# Antibody variants against a RinA family phage transcriptional activator

The binder, an antibody Fv, covered a largely helical surface of a RinA family phage transcriptional activator from Paenibacillaceae. On that surface, a stretch rich in polar and charged side chains led through a short loop into a helix beginning with serine, proline and phenylalanine.

Target sequence: MPPLDKKTEETVVSLLSEVNLALFLERSNDQVSRILELVEKMPELEREVITRRYLSVNANYTSHQEIYRGMGISSPFYTKIRRSAIGKIAAEFGSLS

Starting design: VH: QVQLQQSGPRLVRPSQTLSLTCAISGDSVSSTGLDWSWIRQSPSRGLEWLGRTNYERKWINDYAVSVKSRITVNPDTSRNQFTLQLNSVTPEDTALYYCARGIDSDGDGDTIMFDYWGQGTLVTVSS VL: QSALTQPASVSGSPGQSITISCTGTSSDIGALLFVNWYQQHPDKAPKVLLYEASKRPSGVSSRFSGSKSGNTASLTISGLQAEDQADYHCSSVTRTSPYVFGGGTKLTVL

Predicted structure:
Amino acid sequence: MPPLDKKTEETVVSLLSEVNLALFLERSNDQVSRILELVEKMPELEREVITRRYLSVNANYTSHQEIYRGMGISSPFYTKIRRSAIGKIAAEFGSLS
Amino acid sequence: QVQLQQSGPRLVRPSQTLSLTCAISGDSVSSTGLDWSWIRQSPSRGLEWLGRTNYERKWINDYAVSVKSRITVNPDTSRNQFTLQLNSVTPEDTALYYCARGIDSDGDGDTIMFDYWGQGTLVTVSS
Amino acid sequence: QSALTQPASVSGSPGQSITISCTGTSSDIGALLFVNWYQQHPDKAPKVLLYEASKRPSGVSSRFSGSKSGNTASLTISGLQAEDQADYHCSSVTRTSPYVFGGGTKLTVL
């Protein structure tokens, strides 16, 4: 499949930030529910990366290094998992918008 | 254009600290998307990555498991260089030490190649 | 030992093609990820030849080509020349290690 470009990645990251805010405020809408459902169906490592990096309480202040060290995986491996998960959200985002 | 110039002692006694410096010209140690590594080479182990420092919103360090209890890699932005400290050396640390720049070759974040290397410093650990 | 296995040596005559293999040998490595190849002449630092298994940086001859299948990557040098006599190193990543190198292969041009 084509590589994930930076603008698409930034769009998905922004969307995940909105989902995280919705979770903090205990609010939901169709987009939030759809994204959370997609994340729940991901392979375990992808789900864990997305959850820890983007959907945790302190996501905005948590570095990539803190995540891959906490998971016990190498930085390049973490990056591959992260971008794979983001690509799945990007594919679904086009159907949601 | 990018050059990495190494300096440091060639003989270190067992139990002492090995310290090497890699000076960078044609680039900045704080450039994002780059990684600054130390790699050593010996006949018995070949090439062995030791550790890195890189800047992404803050300074990040990663170290090889085999040396992580003894290694520190530090950037120095004022001198545009980075250093290796390896504590408590033994004769098994005798090797040719290189510094190297790692770069993400396609911007997709999952490929790193070492495209510029220092000239190498042969460090002997012996009494 | 390295998580990547290369033959210790290979040889070929000028004009021939040779292939150097790089095989993942541990459960930590799985399928090879982000394979690079480096050429190292005597008393010189390594120089990158290929990245992402088959891509060439600017300035690297098209005589160098690469492929990957499963946990084995291959470097092929066609039209072998005397200056190709060098050590060749593969590198990859593992689940837990960000940079690993193979043991290296000494290429002799006969």

All structures and outcomes here were predicted by computation, and none was measured. Residues are numbered sequentially along each chain, not by an antibody scheme.

At the start, heavy-chain I60 rested against target Q65, heavy-chain R52 hydrogen-bonded to target Y68 and S75, and heavy-chain D62 formed a salt bridge with target R69. Light-chain CDR-L1 and CDR-L3 gathered around target S74, P76 and F77.

## 1. Heavy-chain N54L/I60W

Heavy-chain N54L/I60W, both in CDR-H2, scored above the start and became the running best. Isoleucine had packed only on target Q65, whereas tryptophan spread across Q65, E66 and R69, its broad ring plausibly suiting the carbon stems of these polar side chains. The leucine grazed target Q65 and R69, where asparagine had made no steady contact. The pose also shifted, and neither substitution could be credited alone.

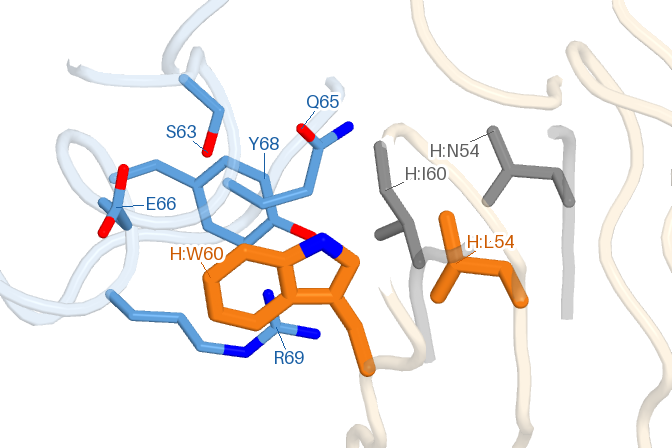
Heavy-chain N54L/I60W beside target Q65, E66 and R69, with old side chains gray, new ones orange and target residues blue. In every panel, a dashed line is a polar contact in that particular model; the text goes by what most predictions agree on, which may be fewer bonds.

## 2. Light-chain T96S/P98T

Light-chain T96S/P98T scored far below the running best. In CDR-L3, T96 had brushed target G72 and S74, and P98 had lain against target P76. The candidate could not be placed reliably on the target. Losing proline may have removed a nonpolar contact and loosened the loop.

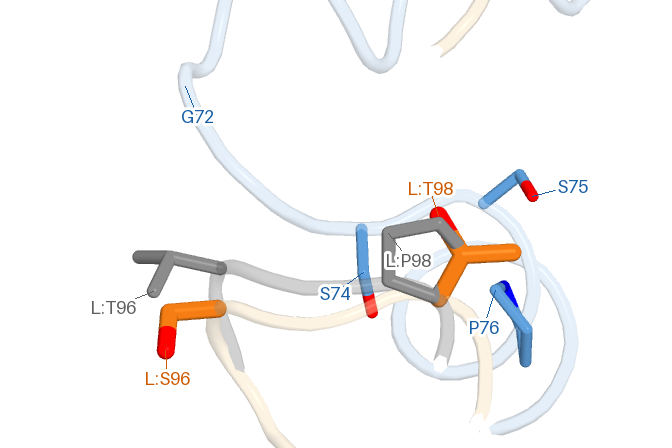
Light-chain T96S/P98T near target G72, S74 and P76.

## 3. Heavy-chain W60E / light-chain T94L

With heavy-chain W60E and light-chain T94L, the candidate fell far below the running best, and its pose was uncertain. Glutamate replaced the broad ring with a negative charge near where target E66 had been, a likely mismatch. Leucine added nonpolar bulk at a CDR-L3 position that had made a backbone hydrogen bond with target S74.

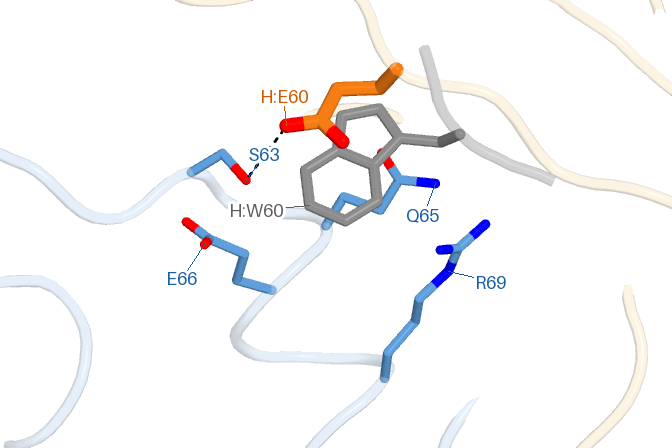
Heavy-chain W60E with target Q65, E66 and R69.

## 4. Heavy-chain L54G / light-chain T96L

Pairing heavy-chain L54G with light-chain T96L scored below the running best. Heavy-chain L54 had only skimmed target Q65 and R69, as light-chain T96 had target G72 and S74. No dependable pose emerged, which such faint contacts did not explain.

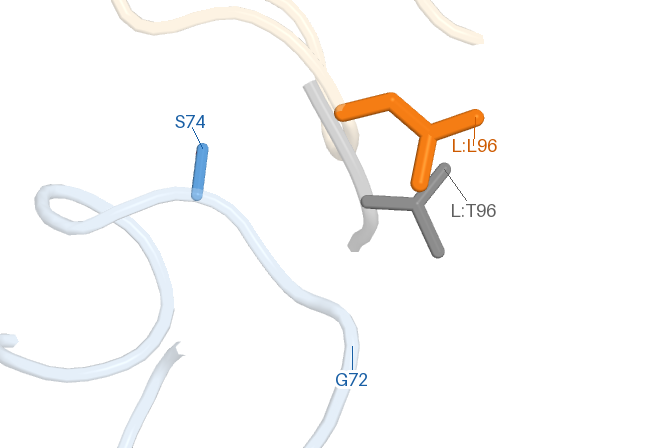
Light-chain T96L beside target G72 and S74.

## 5. Heavy-chain W60R / light-chain T94I

Heavy-chain W60R with light-chain T94I scored far below the running best and gave no reliable pose. Arginine could in principle pair with target E66, but it may have been a poor replacement for tryptophan's rigid face. Isoleucine kept threonine's branching but lacked its hydroxyl, at a position next to target S74.

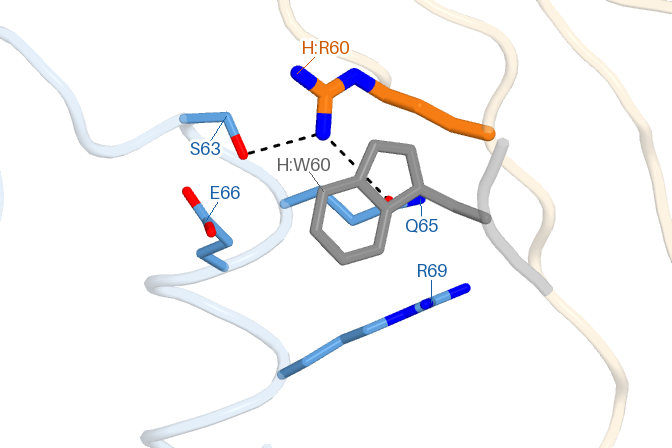
Heavy-chain W60R with target Q65, E66 and R69.

## 6. Heavy-chain W60E / light-chain R95Y

The candidate carrying heavy-chain W60E and light-chain R95Y landed far below the running best. Light-chain R95 had packed against target I73 and F77 and held target S74 through backbone hydrogen bonding. With the tryptophan also gone and the pose unresolved, the tyrosine's own effect remained unknown.

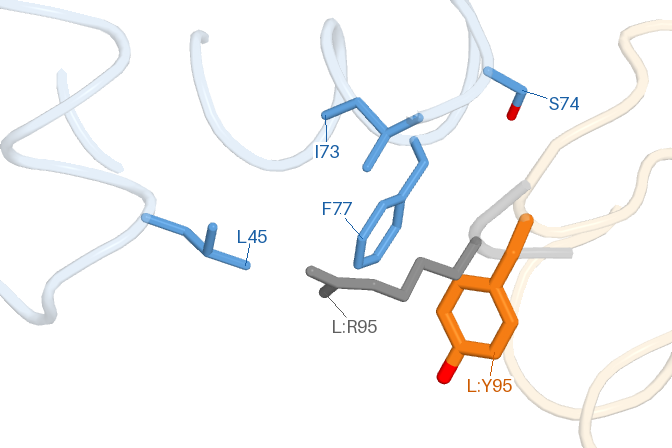
Light-chain R95Y near target I73, S74 and F77.

## 7. Heavy-chain E56Q / light-chain T96P

Heavy-chain E56Q plus light-chain T96P scored far below the running best, without a trustworthy pose. The first removed a charge from a CDR-H2 residue that had leaned on target Q65. The second restricted the CDR-L3 backbone, possibly distorting the stretch that met target S74.

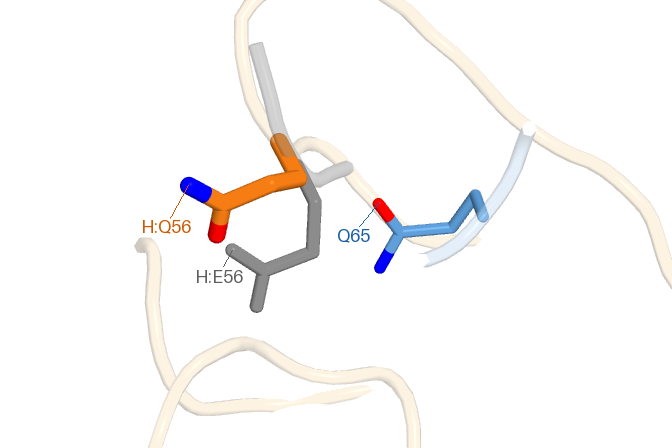
Heavy-chain E56Q beside target Q65.

## 8. Heavy-chain T111S/I112P

Heavy-chain T111S/I112P, in CDR-H3, scored above the running best and was carried forward. A faint contact with target P76 passed from heavy-chain position 111 to 112. Further along the loop, heavy-chain D104 gained a hydrogen bond to target S75, and heavy-chain S105 settled against target P76. The benefit may therefore have come from loop shape.

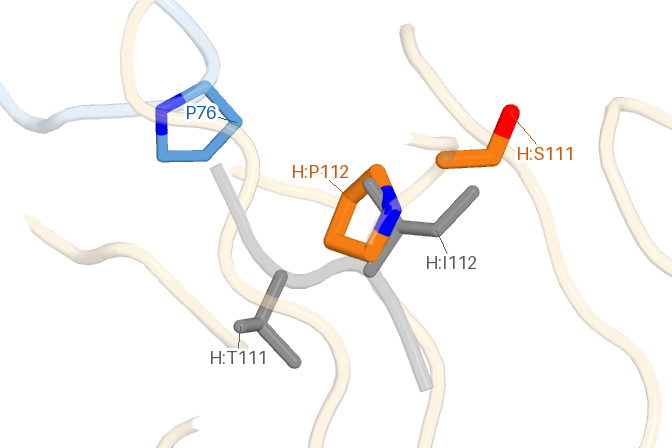
Heavy-chain T111S/I112P near target P76.

## 9. Heavy-chain G109Q / light-chain T94Q

Together, heavy-chain G109Q and light-chain T94Q scored below the running best. The CDR-H3 glutamine grazed target R83, as glycine had, and also target E9. Light-chain Q94 kept the backbone hydrogen bond with target S74. These small changes left the decline unexplained.

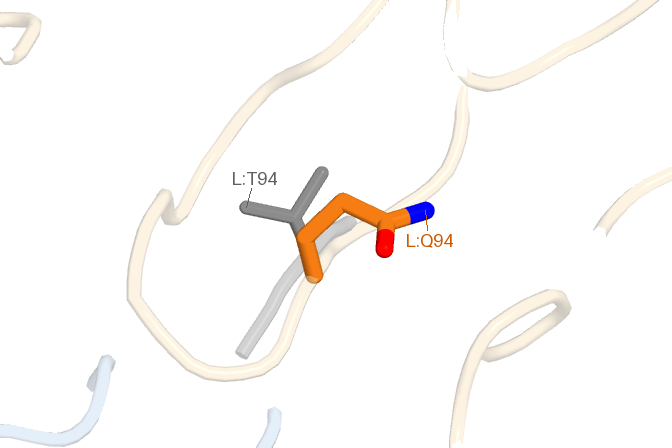
Light-chain T94Q, with no target residue close enough to be drawn.

## 10. Heavy-chain E56D / light-chain R95S

Heavy-chain E56D with light-chain R95S scored about level with the running best and was not kept. Aspartate stayed against target Q65 and added a hydrogen bond to it. Serine lost arginine's packing on target I73 but retained the F77 contact and the backbone-to-backbone bond with S74, while light-chain I29 came to rest on target F77. A main-chain bond needs no particular side chain, which may explain the tolerance.

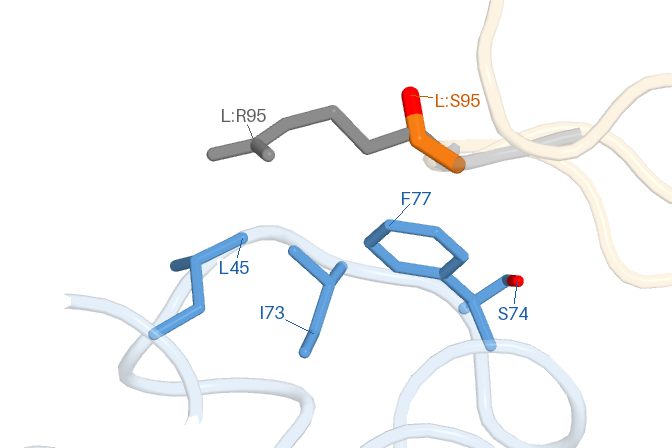
Light-chain R95S with target I73, S74 and F77.

## 11. Heavy-chain D106S / light-chain V93G

Combining heavy-chain D106S with light-chain V93G scored above the running best, and both were retained. In CDR-H3, serine preserved aspartate's hydrogen bond to target Q65 and added packing on target Y68. In CDR-L3, glycine gave up most of valine's contact with target P76, which light-chain L33 now packed against. Heavy-chain D104 lost its bond to target S75. Either substitution could have improved the fit.

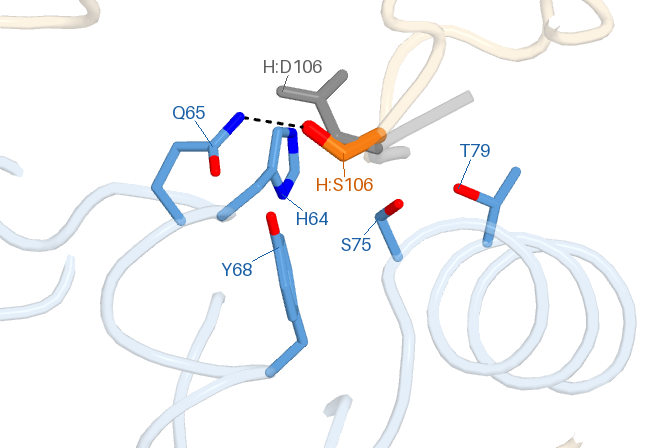
Heavy-chain D106S near target Q65, Y68 and S75.

## 12. Heavy-chain W60Q / light-chain L33F

Heavy-chain W60Q and light-chain L33F put the candidate below the running best. Glutamine hydrogen-bonded to target S63 and still met Q65, but no longer covered E66 or R69. In CDR-L1, phenylalanine stayed on target F77 and K80 and added a backbone hydrogen bond with K80, but lost P76. The new bonds apparently did not repay the lost packing.

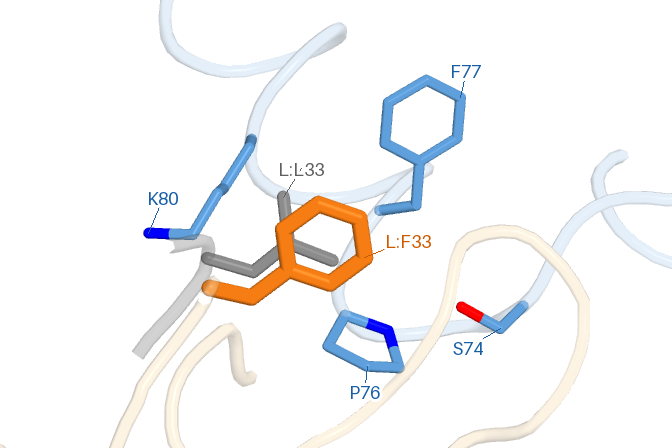
Light-chain L33F beside target P76, F77 and K80.

## 13. Heavy-chain W60Y/S106D

Heavy-chain W60Y/S106D roughly matched the running best, which stayed in place. Tyrosine covered target Q65, E66 and R69 as tryptophan had. Aspartate lost serine's contacts with target Q65 and Y68, while heavy-chain D110 gained packing on target R83. This hinted that the serine was dispensable.

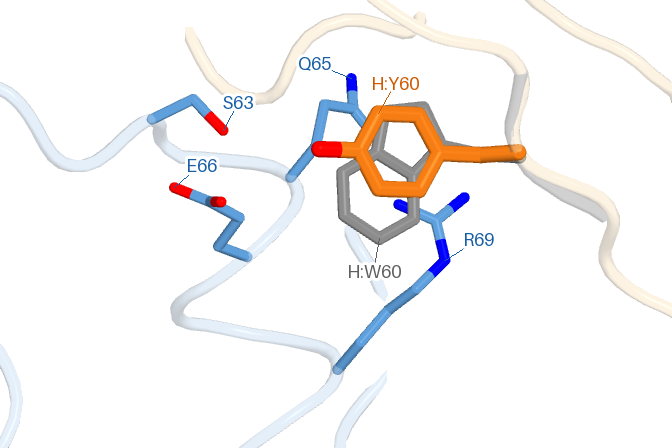
Heavy-chain W60Y with target Q65, E66 and R69.

## 14. Heavy-chain S106Y/D108Y

Heavy-chain S106Y/D108Y scored about even with the running best and was set aside. Heavy-chain Y106 packed on target H64 and Q65, replacing serine's Q65 hydrogen bond and Y68 contact. Heavy-chain Y108, like the aspartate before it, only skimmed target R82. This part of CDR-H3 seemed to have room for bulk without profiting from it.

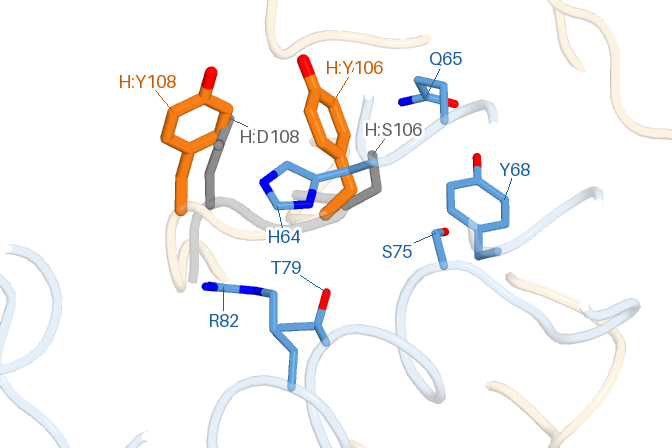
Heavy-chain S106Y/D108Y near target H64, Q65, Y68 and R82.

## 15. Heavy-chain R57K/W60Y

With heavy-chain R57K/W60Y, the candidate scored much the same as the running best and did not replace it. Lysine lost arginine's hydrogen bond to the backbone of target Y61, suggesting that this bond mattered little. Tyrosine again reproduced tryptophan's packing on target Q65, E66 and R69.

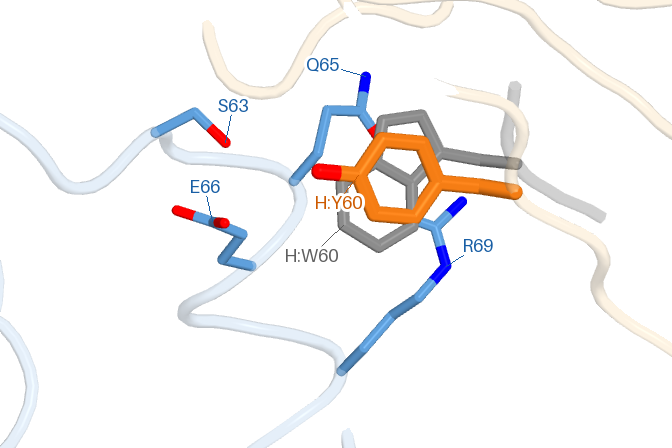
Heavy-chain W60Y beside target S63, Q65, E66 and R69.

## 16. Heavy-chain S106Q/G107N

Heavy-chain S106Q/G107N scored roughly on a par with the running best and was not adopted. Glutamine lost serine's bond to target Q65 but packed on target H64, Y68 and Y78, and hydrogen-bonded to target T79 and the S75 backbone. Asparagine lost glycine's backbone hydrogen bond with target T79. The gains and losses may have cancelled.

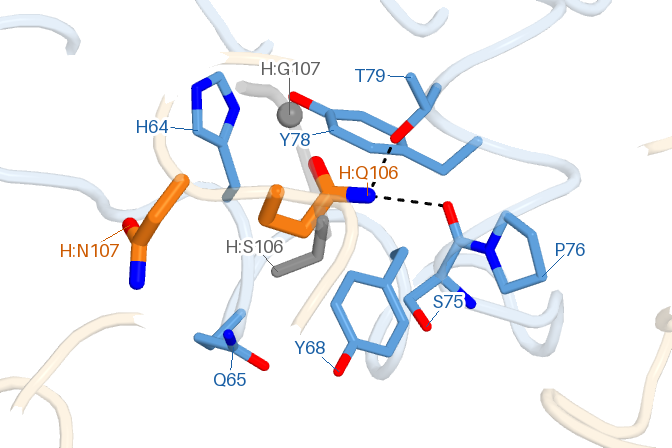
Heavy-chain S106Q/G107N with target H64, Y68, S75, Y78 and T79.

## The best design

Candidate 11 was the best overall, carrying heavy-chain N54L/I60W/D106S/T111S/I112P and light-chain V93G. It scored far above the start, and its interface was predicted with moderate confidence.

Final design: VH: QVQLQQSGPRLVRPSQTLSLTCAISGDSVSSTGLDWSWIRQSPSRGLEWLGRTLYERKWWNDYAVSVKSRITVNPDTSRNQFTLQLNSVTPEDTALYYCARGIDSSGDGDSPMFDYWGQGTLVTVSS VL: QSALTQPASVSGSPGQSITISCTGTSSDIGALLFVNWYQQHPDKAPKVLLYEASKRPSGVSSRFSGSKSGNTASLTISGLQAEDQADYHCSSGTRTSPYVFGGGTKLTVL

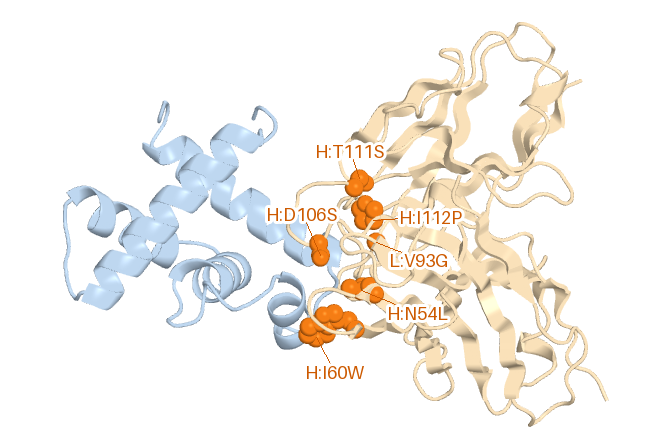
The whole final complex, with the target pale blue, the binder pale orange and side chains that differ from the start as orange spheres.

## What the predictions favored

Because substitutions came in pairs, preferences at single positions are inferences. The clearest was for an aromatic ring at heavy-chain 60, lying across target Q65, E66 and R69. Tryptophan and tyrosine both served, whereas every candidate with glutamate, arginine or glutamine there scored lower. Nearby, heavy-chain R52 hydrogen-bonded to target Y68 and S75, and acidic heavy-chain D62 paired with target R69, though neither was varied.

Over target P76 and F77, the favored design placed nonpolar light-chain L33 and F34, while light-chain T94 and R95 held target S74 by backbone hydrogen bonds. Serine was tolerated at light-chain 95. In CDR-H3, the predictions favored heavy-chain S111 with P112 and accepted varied side chains at heavy-chain 106.

The predictions thus favored keeping the heavy-chain aromatic ring and the shape of CDR-L3, and avoiding the substitutions tried at light-chain T94, T96 and P98, which appeared only in candidates that scored below the running best.